# Fitting a nanobody to the face of a helical bundle

A lone tryptophan, the only one in its chain, sits at the edge of a helical face that mixes greasy and charged side chains. That face belongs to a four helix bundle protein from Acidobacteriota, the target for this ranked series of nanobody variants.

Target sequence: MAGKDMQDFRNLQVWQKAHELVLVVYDLTQDFPKEELFGLRHSLRRTCVDIPAYIAEGSGKASDSEFSRCIGSALGLANRLEYFVLLAFDLKLLSEPSNTKLSQSIVELKKRLNAFNRSLRT

Starting nanobody: EVQLVESGGGLVQPGGSLTLSCAASGFRSLAPKMAWYRQAPGKKRELVAGISLFGSTTYMDSVKGRFTISRDNAKNSVYLQMNSLRAEDTAVYYCARLILDFSGDEEFTHWGQGTLVTVSS

Backbone model:
């Protein structure tokens, strides 16, 4: 059962991928214009940080059912992040290569979150 | 802002070994991807080895089994152990910090100044 590593989220591949995505988002938003400091830059960063945060929180829950609810929250945030990336690109805040690669990373993360969540449901 | 300092290059005989080191300073230590690239005279720069934050590695085919990339995140350092060196390994070796992937796109890559490795009899 996937819960065998529930005490140490650092060993979960899904967490590792989410954490790496946070680092990417921080680097790609570093040069956003000042007017986005409390706008889209904030939304992107806040949203992406909470994805691995929910995975880590869920790994400490007493049951796979509770863990699965946290993974569902992480999935919701991954979908929200995907929208914010689309918006950042449409507003010309992200380059075409950045948009393509970041979007692919989010899609891959969603696939891993879904697979992990299925492993928690019996 | 970002500095990558390579060391360990030099002259070595075929079949010999070298260890390249790269120390990162002046930027965040949590680089998602680090890599070694090389450029021989008259050739394009090519990926030699890459390593992700949590230790997944990739190698060009011609160095598999001979070269080993590693990273020490606490020291902000990346290493390339090169064994069984051949004349065709002669090149300038560059440490690279990469945000997205190992493509080497200039927008997403920080390069070191390079260290020369010469393999000759």
């Amino acid at each position: 059962m996937a819960g065998k590593d529930m005490q140490d989220f650092r060993n979960l591949q899904v967490w590792q991928k989410a954490h790496e995505l946070v680092l990417v988002v921080y680097d790609l938003t570093q040069d956003f214009p000042k007017e986005e400091l409390f706008g889209l830059r904030h939304s992107l960063r806040r949203t992406c940080v909470d994805i691995p945060a929910y995975i880590a929180e869920g790994s400490g829950k007493a049951s796979d059912s509770e863990f699965s609810r946290c993974i569902g929250s992480a999935l919701g945030l991954a979908n929200r992040l995907e929208y914010f990336v689309l918006l950042a690109f449409d507003l010309k805040l992200l380059s075409e290569p950045s948009n393509t690669k970041l979007s692919q990373s989010i899609v891959e993360l969603k696939k891993r979150l879904n697979a992990f969540n299925r492993s928690l449901r019996t | 802002e970002v500095q990558l300092v390579e060391s360990g290059g030099g002259l070595v005989q075929p079949g010999g070994s070298l260890t390249l080191s790269c120390a990162a300073s002046g930027f965040r230590s949590l680089a998602p991807k680090m890599a070694w690239y090389r450029q021989a005279p008259g050739k394009k720069r090519e990926l030699v080895a890459g390593i992700s934050l949590f230790g997944s590695t990739t190698y060009m085919d011609s160095v598999k089994g001979r070269f080993t990339i590693s990273r020490d995140n606490a020291k902000n350092s990346v290493y390339l152990q090169m064994n069984s060196l051949r004349a065709e390994d002669t090149a300038v070796y560059y440490c690279a910090r990469l945000i997205l992937d190992f493509s080497g796109d200039e927008e997403f890559t920080h390069w070191g100044q390079g260290t020369l490795v010469t393999v000759s009899s």

All structures and outcomes here were computed, and none was measured in an assay. Each variant was built on the incumbent, the best design so far, and compared with it. Residues are numbered sequentially along each chain, without an antibody numbering scheme.

## 1. F54G+E107H

In the binder's CDR2 loop, Phe54 lay against target Trp15, Gln16, His19 and Glu20, while Glu107 in its CDR3 hydrogen-bonded to target Ser95. With both replaced, the modelled interface deteriorated sharply.

The variant could not be placed reliably on the target. Losing either the aromatic ring or the acid could have been responsible.

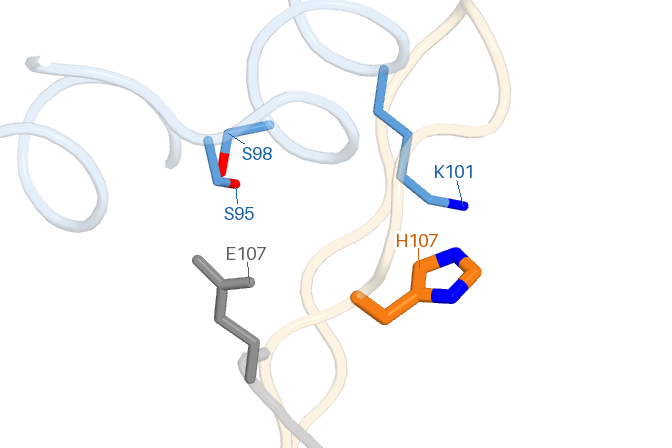
E107H overlaid on the incumbent's pose, with the old side chain in gray, the new one in orange, and target Ser95, Ser98 and Lys101 in blue. Only one of the repeated predictions is pictured each time, with dashes for its possible hydrogen bonds; the text goes by what most predictions agree on, which may be fewer bonds.

## 2. R97Y+D105Q

Both substitutions fell in the binder's CDR3, where Arg97 formed a salt bridge with target Asp27 and Asp105 grazed target Lys101. The result was a far poorer predicted binder.

No dependable pose emerged. Tyrosine cannot supply arginine's positive charge, so the broken salt bridge was a plausible cause, though D105Q may have contributed.

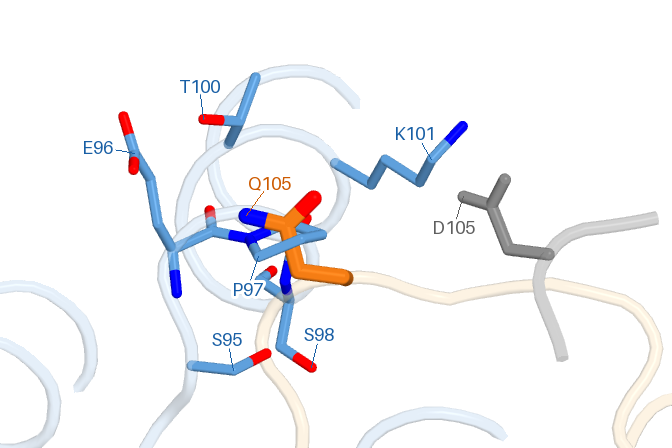
D105Q overlaid on the incumbent's pose, near target Ser95, Pro97, Ser98 and Lys101.

## 3. F54I

This substitution changed only binder Phe54, the ring resting on target Trp15, Gln16, His19 and Glu20. The modelled interface deteriorated severely.

The nanobody's position became uncertain. Isoleucine is hydrophobic too, which suggested that this patch called for the breadth and flat shape of a ring as well as greasiness.

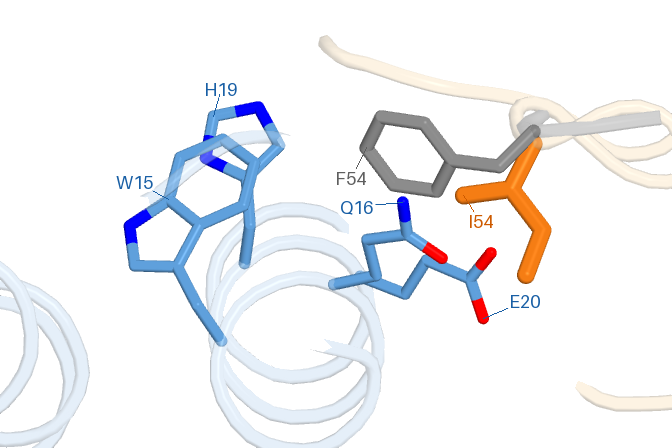
F54I overlaid on the incumbent's pose, with target Trp15, Gln16, His19 and Glu20.

## 4. E107K

Binder Glu107, the hydrogen-bond partner of Ser95 in a target loop, had its charge reversed. This made a much poorer predicted binder.

There was no trustworthy pose to inspect. Lysine cannot accept a hydrogen bond as glutamate does, and its charge may also have been unwelcome near target Lys101.

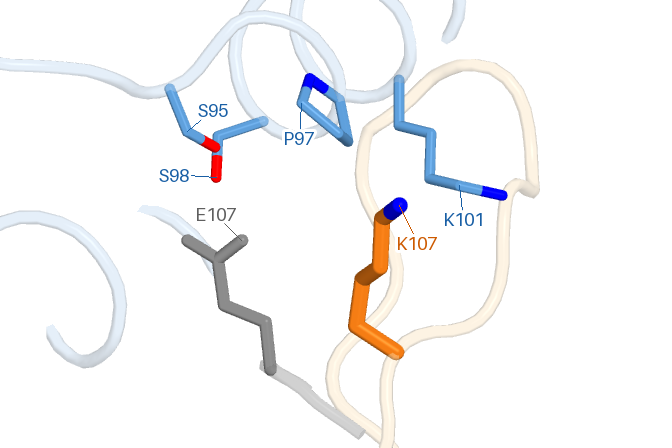
E107K overlaid on the incumbent's pose, with target Ser95, Pro97, Ser98 and Lys101.

## 5. L30W

In the binder's CDR1, Leu30 only brushed target Leu23. With tryptophan in its place, the modelled interface deteriorated greatly.

The complex had no convincing arrangement. The large double ring may have crowded the target helix or distorted its own loop.

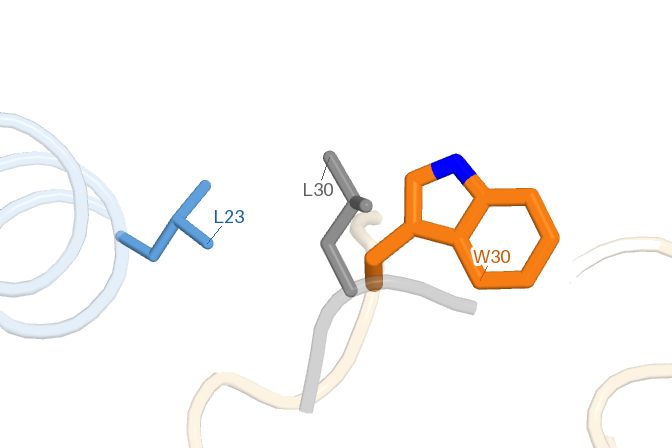
L30W beside target Leu23.

## 6. L30I

The same binder leucine, lightly touching target Leu23, was exchanged for its isomer. The modelled interface improved greatly, and this variant became the incumbent.

Ile30 still only brushed target Leu23, so the contacts did not explain the gain. Isoleucine branches closer to the backbone and perhaps suited the loop's shape in this particular design.

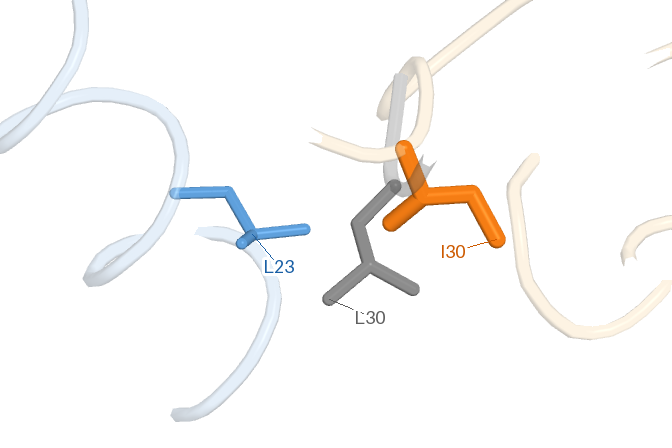
L30I beside target Leu23.

## 7. P32A

Alanine replaced binder Pro32, a CDR1 residue that leaned on target Leu23 in the new incumbent. The variant was a far poorer predicted binder.

It found no reliable position on the target. Proline restricts the backbone as well as offering a small nonpolar surface, so alanine may have loosened the loop.

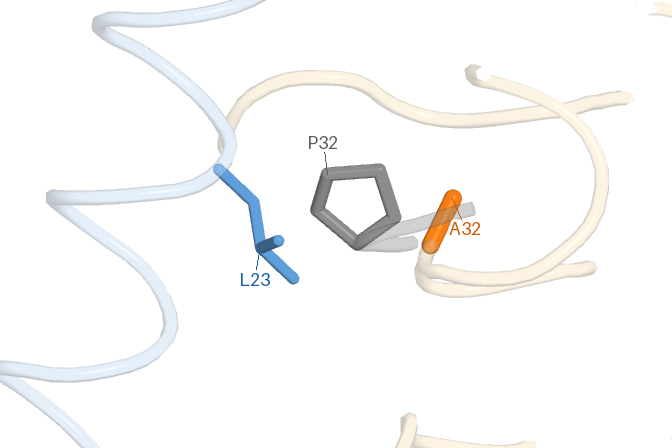
P32A beside target Leu23.

## 8. R97Y+E107Q

In the incumbent, binder Arg97 just reached target Asp27, and binder Glu107 hydrogen-bonded to target Ser95 and Ser98. When both became neutral residues, the modelled interface deteriorated sharply.

New contacts were too uncertain to read. Glutamine keeps glutamate's size but changes its charge and hydrogen bonding, which may have mattered, although its effect could not be separated from that of R97Y.

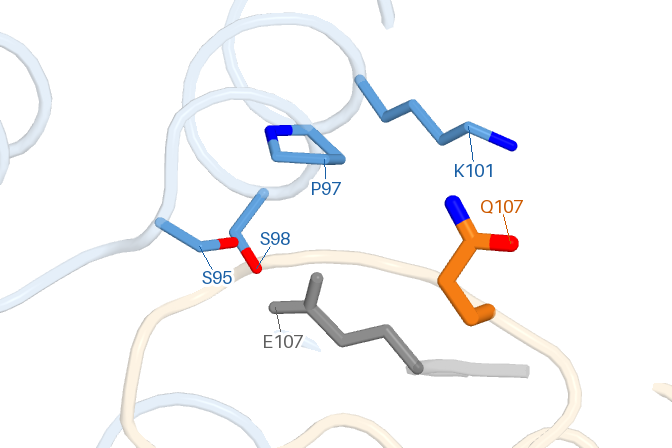
E107Q overlaid on the incumbent's pose, with target Ser95, Pro97, Ser98 and Lys101.

## 9. D101Q

Asp101 in the binder's CDR3 lay against the target's Lys101 and formed a salt bridge with it (the matching numbers are a coincidence). Glutamine here gave a much poorer predicted binder.

No clear binding arrangement remained. An amide can hydrogen-bond to lysine but cannot balance its charge, so polarity alone seemed insufficient.

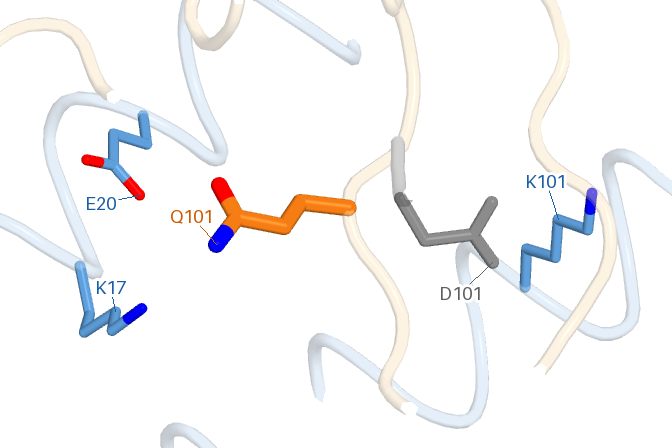
D101Q with target Lys17, Glu20 and Lys101.

## 10. L53K+L100M

Two binder leucines changed together: Leu53 in CDR2, which touched target Glu20, and Leu100 in CDR3, which rested on target Val24 and Lys101. The modelled interface deteriorated severely.

The nanobody could not be placed with confidence. Lysine might look like a natural partner for target Glu20, but it removed a nonpolar contact, while flexible methionine may have packed less firmly than leucine. Either could have done the damage.

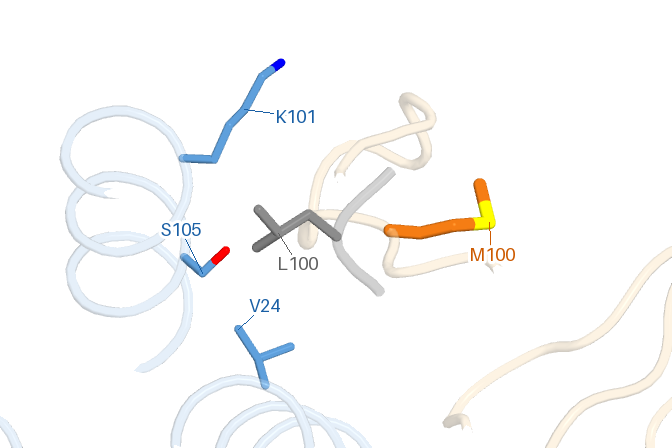
L100M with target Val24, Lys101 and Ser105.

## 11. D101V

Valine took the place of binder Asp101, the acid paired with target Lys101. A far poorer predicted binder resulted.

Its pose was unresolved. A polar and a nonpolar replacement had now both fared badly, pointing to the negative charge as the likely requirement.

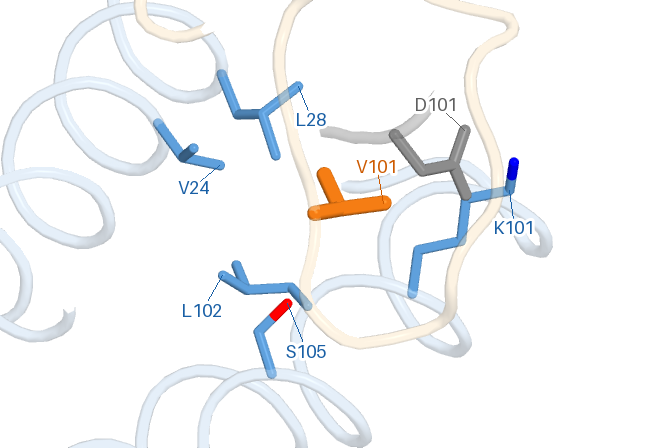
D101V overlaid on the incumbent's pose, with target Val24, Leu28, Lys101, Leu102 and Ser105.

## 12. S29Y+I99L

Binder Ser29 in CDR1 had no consistent contact with the target, whereas binder Ile99 in CDR3 sat against target Asp27 and Leu28. The modelled interface improved, and both substitutions joined Ile30 in the new incumbent.

Tyr29 spread across target Tyr26, Asp27 and Gln30, and Leu99 kept the partners isoleucine had. Binder Ile30 also settled against target Leu23 as binder Pro32 lost that contact. The added aromatic surface offered a plausible explanation, but neither substitution was tested alone.

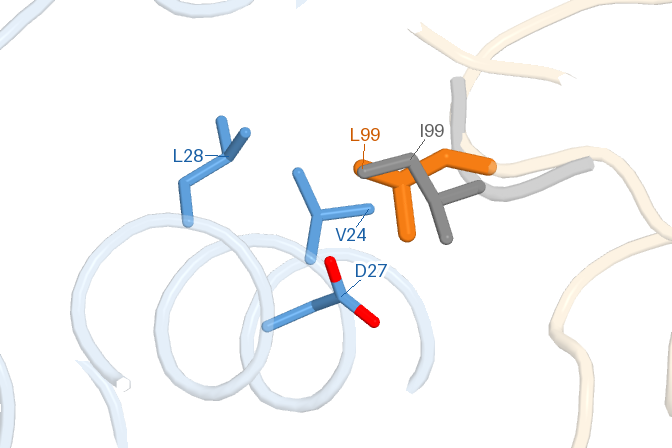
I99L with target Val24, Asp27 and Leu28.

## 13. F54L+D105W

Binder Phe54 still covered target Trp15, Gln16, His19 and Glu20, and binder Asp105 by now formed a salt bridge with target Lys101. Replacing both produced a much poorer predicted binder.

Leu54 reached target Trp15 and Gln16 but no longer His19 or Glu20, and neighbouring binder Leu53 also lost its hold on Glu20. Trp105 lay against target Pro97 and Lys101. That new packing apparently could not make up for a shrunken CDR2 footprint and a missing salt bridge.

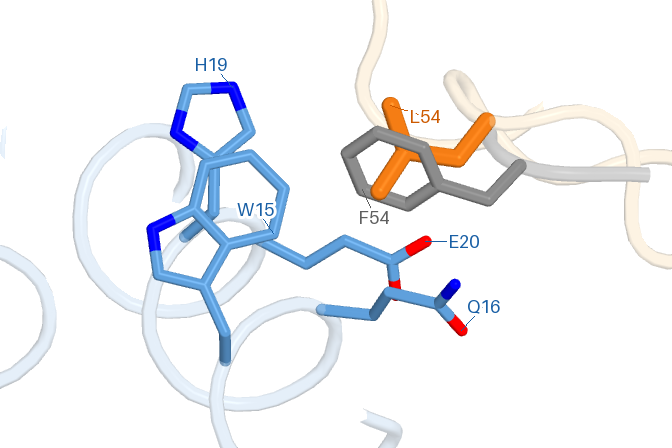
F54L with target Trp15, Gln16, His19 and Glu20.

## 14. L99P

Proline replaced binder Leu99, which had nestled against target Asp27 and Leu28. The modelled interface deteriorated greatly.

Pro99 only skimmed target Val24 and Asp27. Around target Lys101, binder Asp101 gained packing and binder Phe108 lost it. Proline's short reach and constrained backbone probably both thinned the local contact and shifted CDR3.

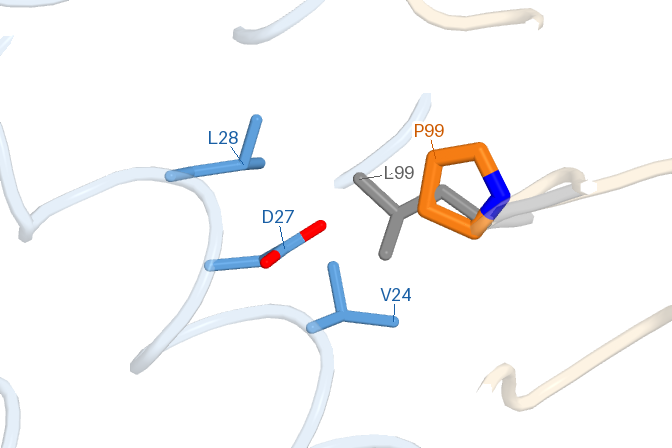
L99P with target Val24, Asp27 and Leu28.

## 15. F54V+R97L

This pair altered binder Phe54, on the patch around target Trp15 and His19, and binder Arg97, salt-bridged to target Asp27. The variant was a far poorer predicted binder.

No credible pose was found. Valine's lack of a ring fitted the earlier results at position 54, though the loss of arginine's charge could also have contributed.

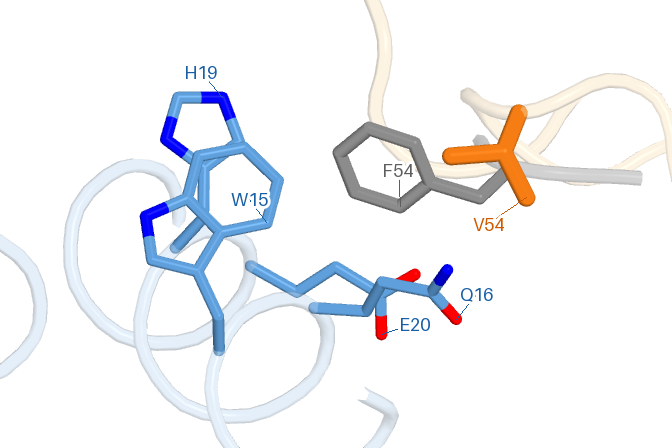
F54V with target Trp15, Gln16, His19 and Glu20.

## 16. I30L+L100F

Binder Ile30, resting on target Leu23, returned to leucine, while binder Leu100, against target Val24 and Lys101, became phenylalanine. The modelled interface improved, making this variant the incumbent.

Phe100 kept the old partners and added target Leu28 and Leu102, spanning two helices. Leu30 only grazed target Leu23, and hydrogen bonds disappeared between binder Ser103 and target Lys101 and between binder Glu107 and target Ser98. Fuller hydrophobic packing may have outweighed those losses, although L100F was never tested alone. Isoleucine at position 30, so helpful earlier, was evidently dispensable in this combination.

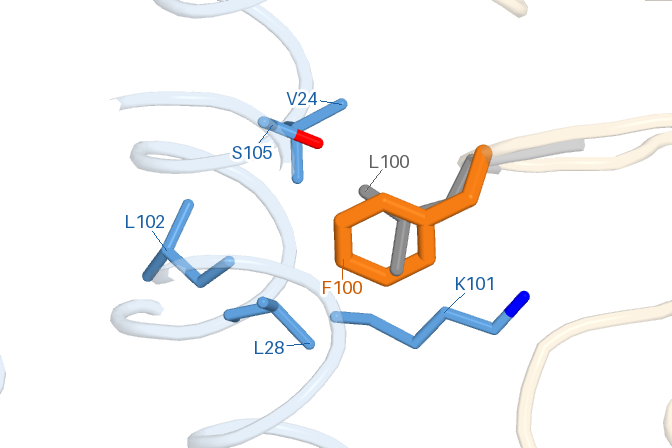
L100F with target Val24, Leu28, Lys101, Leu102 and Ser105.

## The resulting design

Variant 16 was the best overall and a far better predicted binder than the starting nanobody. With position 30 back at leucine, it differed from the start by S29Y+I99L+L100F.

Final sequence: EVQLVESGGGLVQPGGSLTLSCAASGFRYLAPKMAWYRQAPGKKRELVAGISLFGSTTYMDSVKGRFTISRDNAKNSVYLQMNSLRAEDTAVYYCARLLFDFSGDEEFTHWGQGTLVTVSS

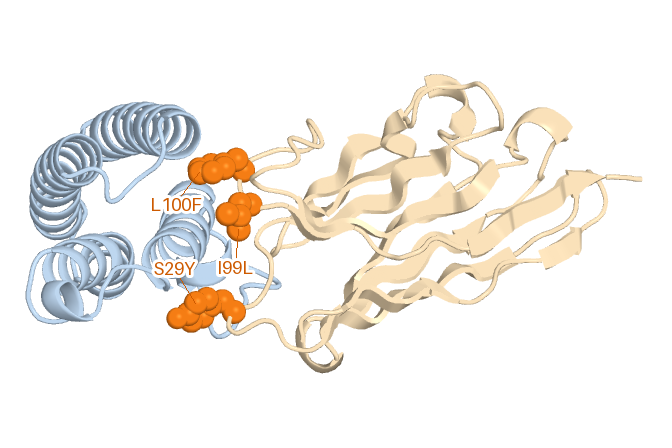
The whole final complex, with the target in pale blue, the binder in pale orange, and side chains that differ from the start as orange spheres.

## What this target wants from a binder

The predictions favored broad side chains laid across the helices. Binder Phe54 covered the patch around target Trp15 and His19, and every variant lacking that ring fared far worse. In the binder's CDR3, Leu99 met target Asp27 and Leu28, Phe100 covered target Val24, Leu28, Lys101 and Leu102, and the unvaried Phe108 rested on target Pro97, Ser98 and Lys101. Binder Tyr29 lay on target Tyr26, Asp27 and Gln30 and hydrogen-bonded to target Arg45. Support for Tyr29, Leu99 and Phe100 over the starting residues came only from paired substitutions.

Around that packing, the predictions favored matched polar partners: an acid at binder position 101 for target Lys101, and glutamate at binder position 107 for target Ser95. Salt bridges also joined binder Arg97 to target Asp27 and binder Lys33 to target Glu20, though Arg97 was never changed alone and Lys33 was never changed at all.

The binder changes to avoid, by these predictions, were trading Phe54 for a smaller, nonaromatic residue, neutralizing Asp101, reversing the charge of Glu107 and putting tryptophan at position 30. Proline depended on its setting: the modelled interface deteriorated sharply both when it was removed from position 32 and when it was introduced at position 99.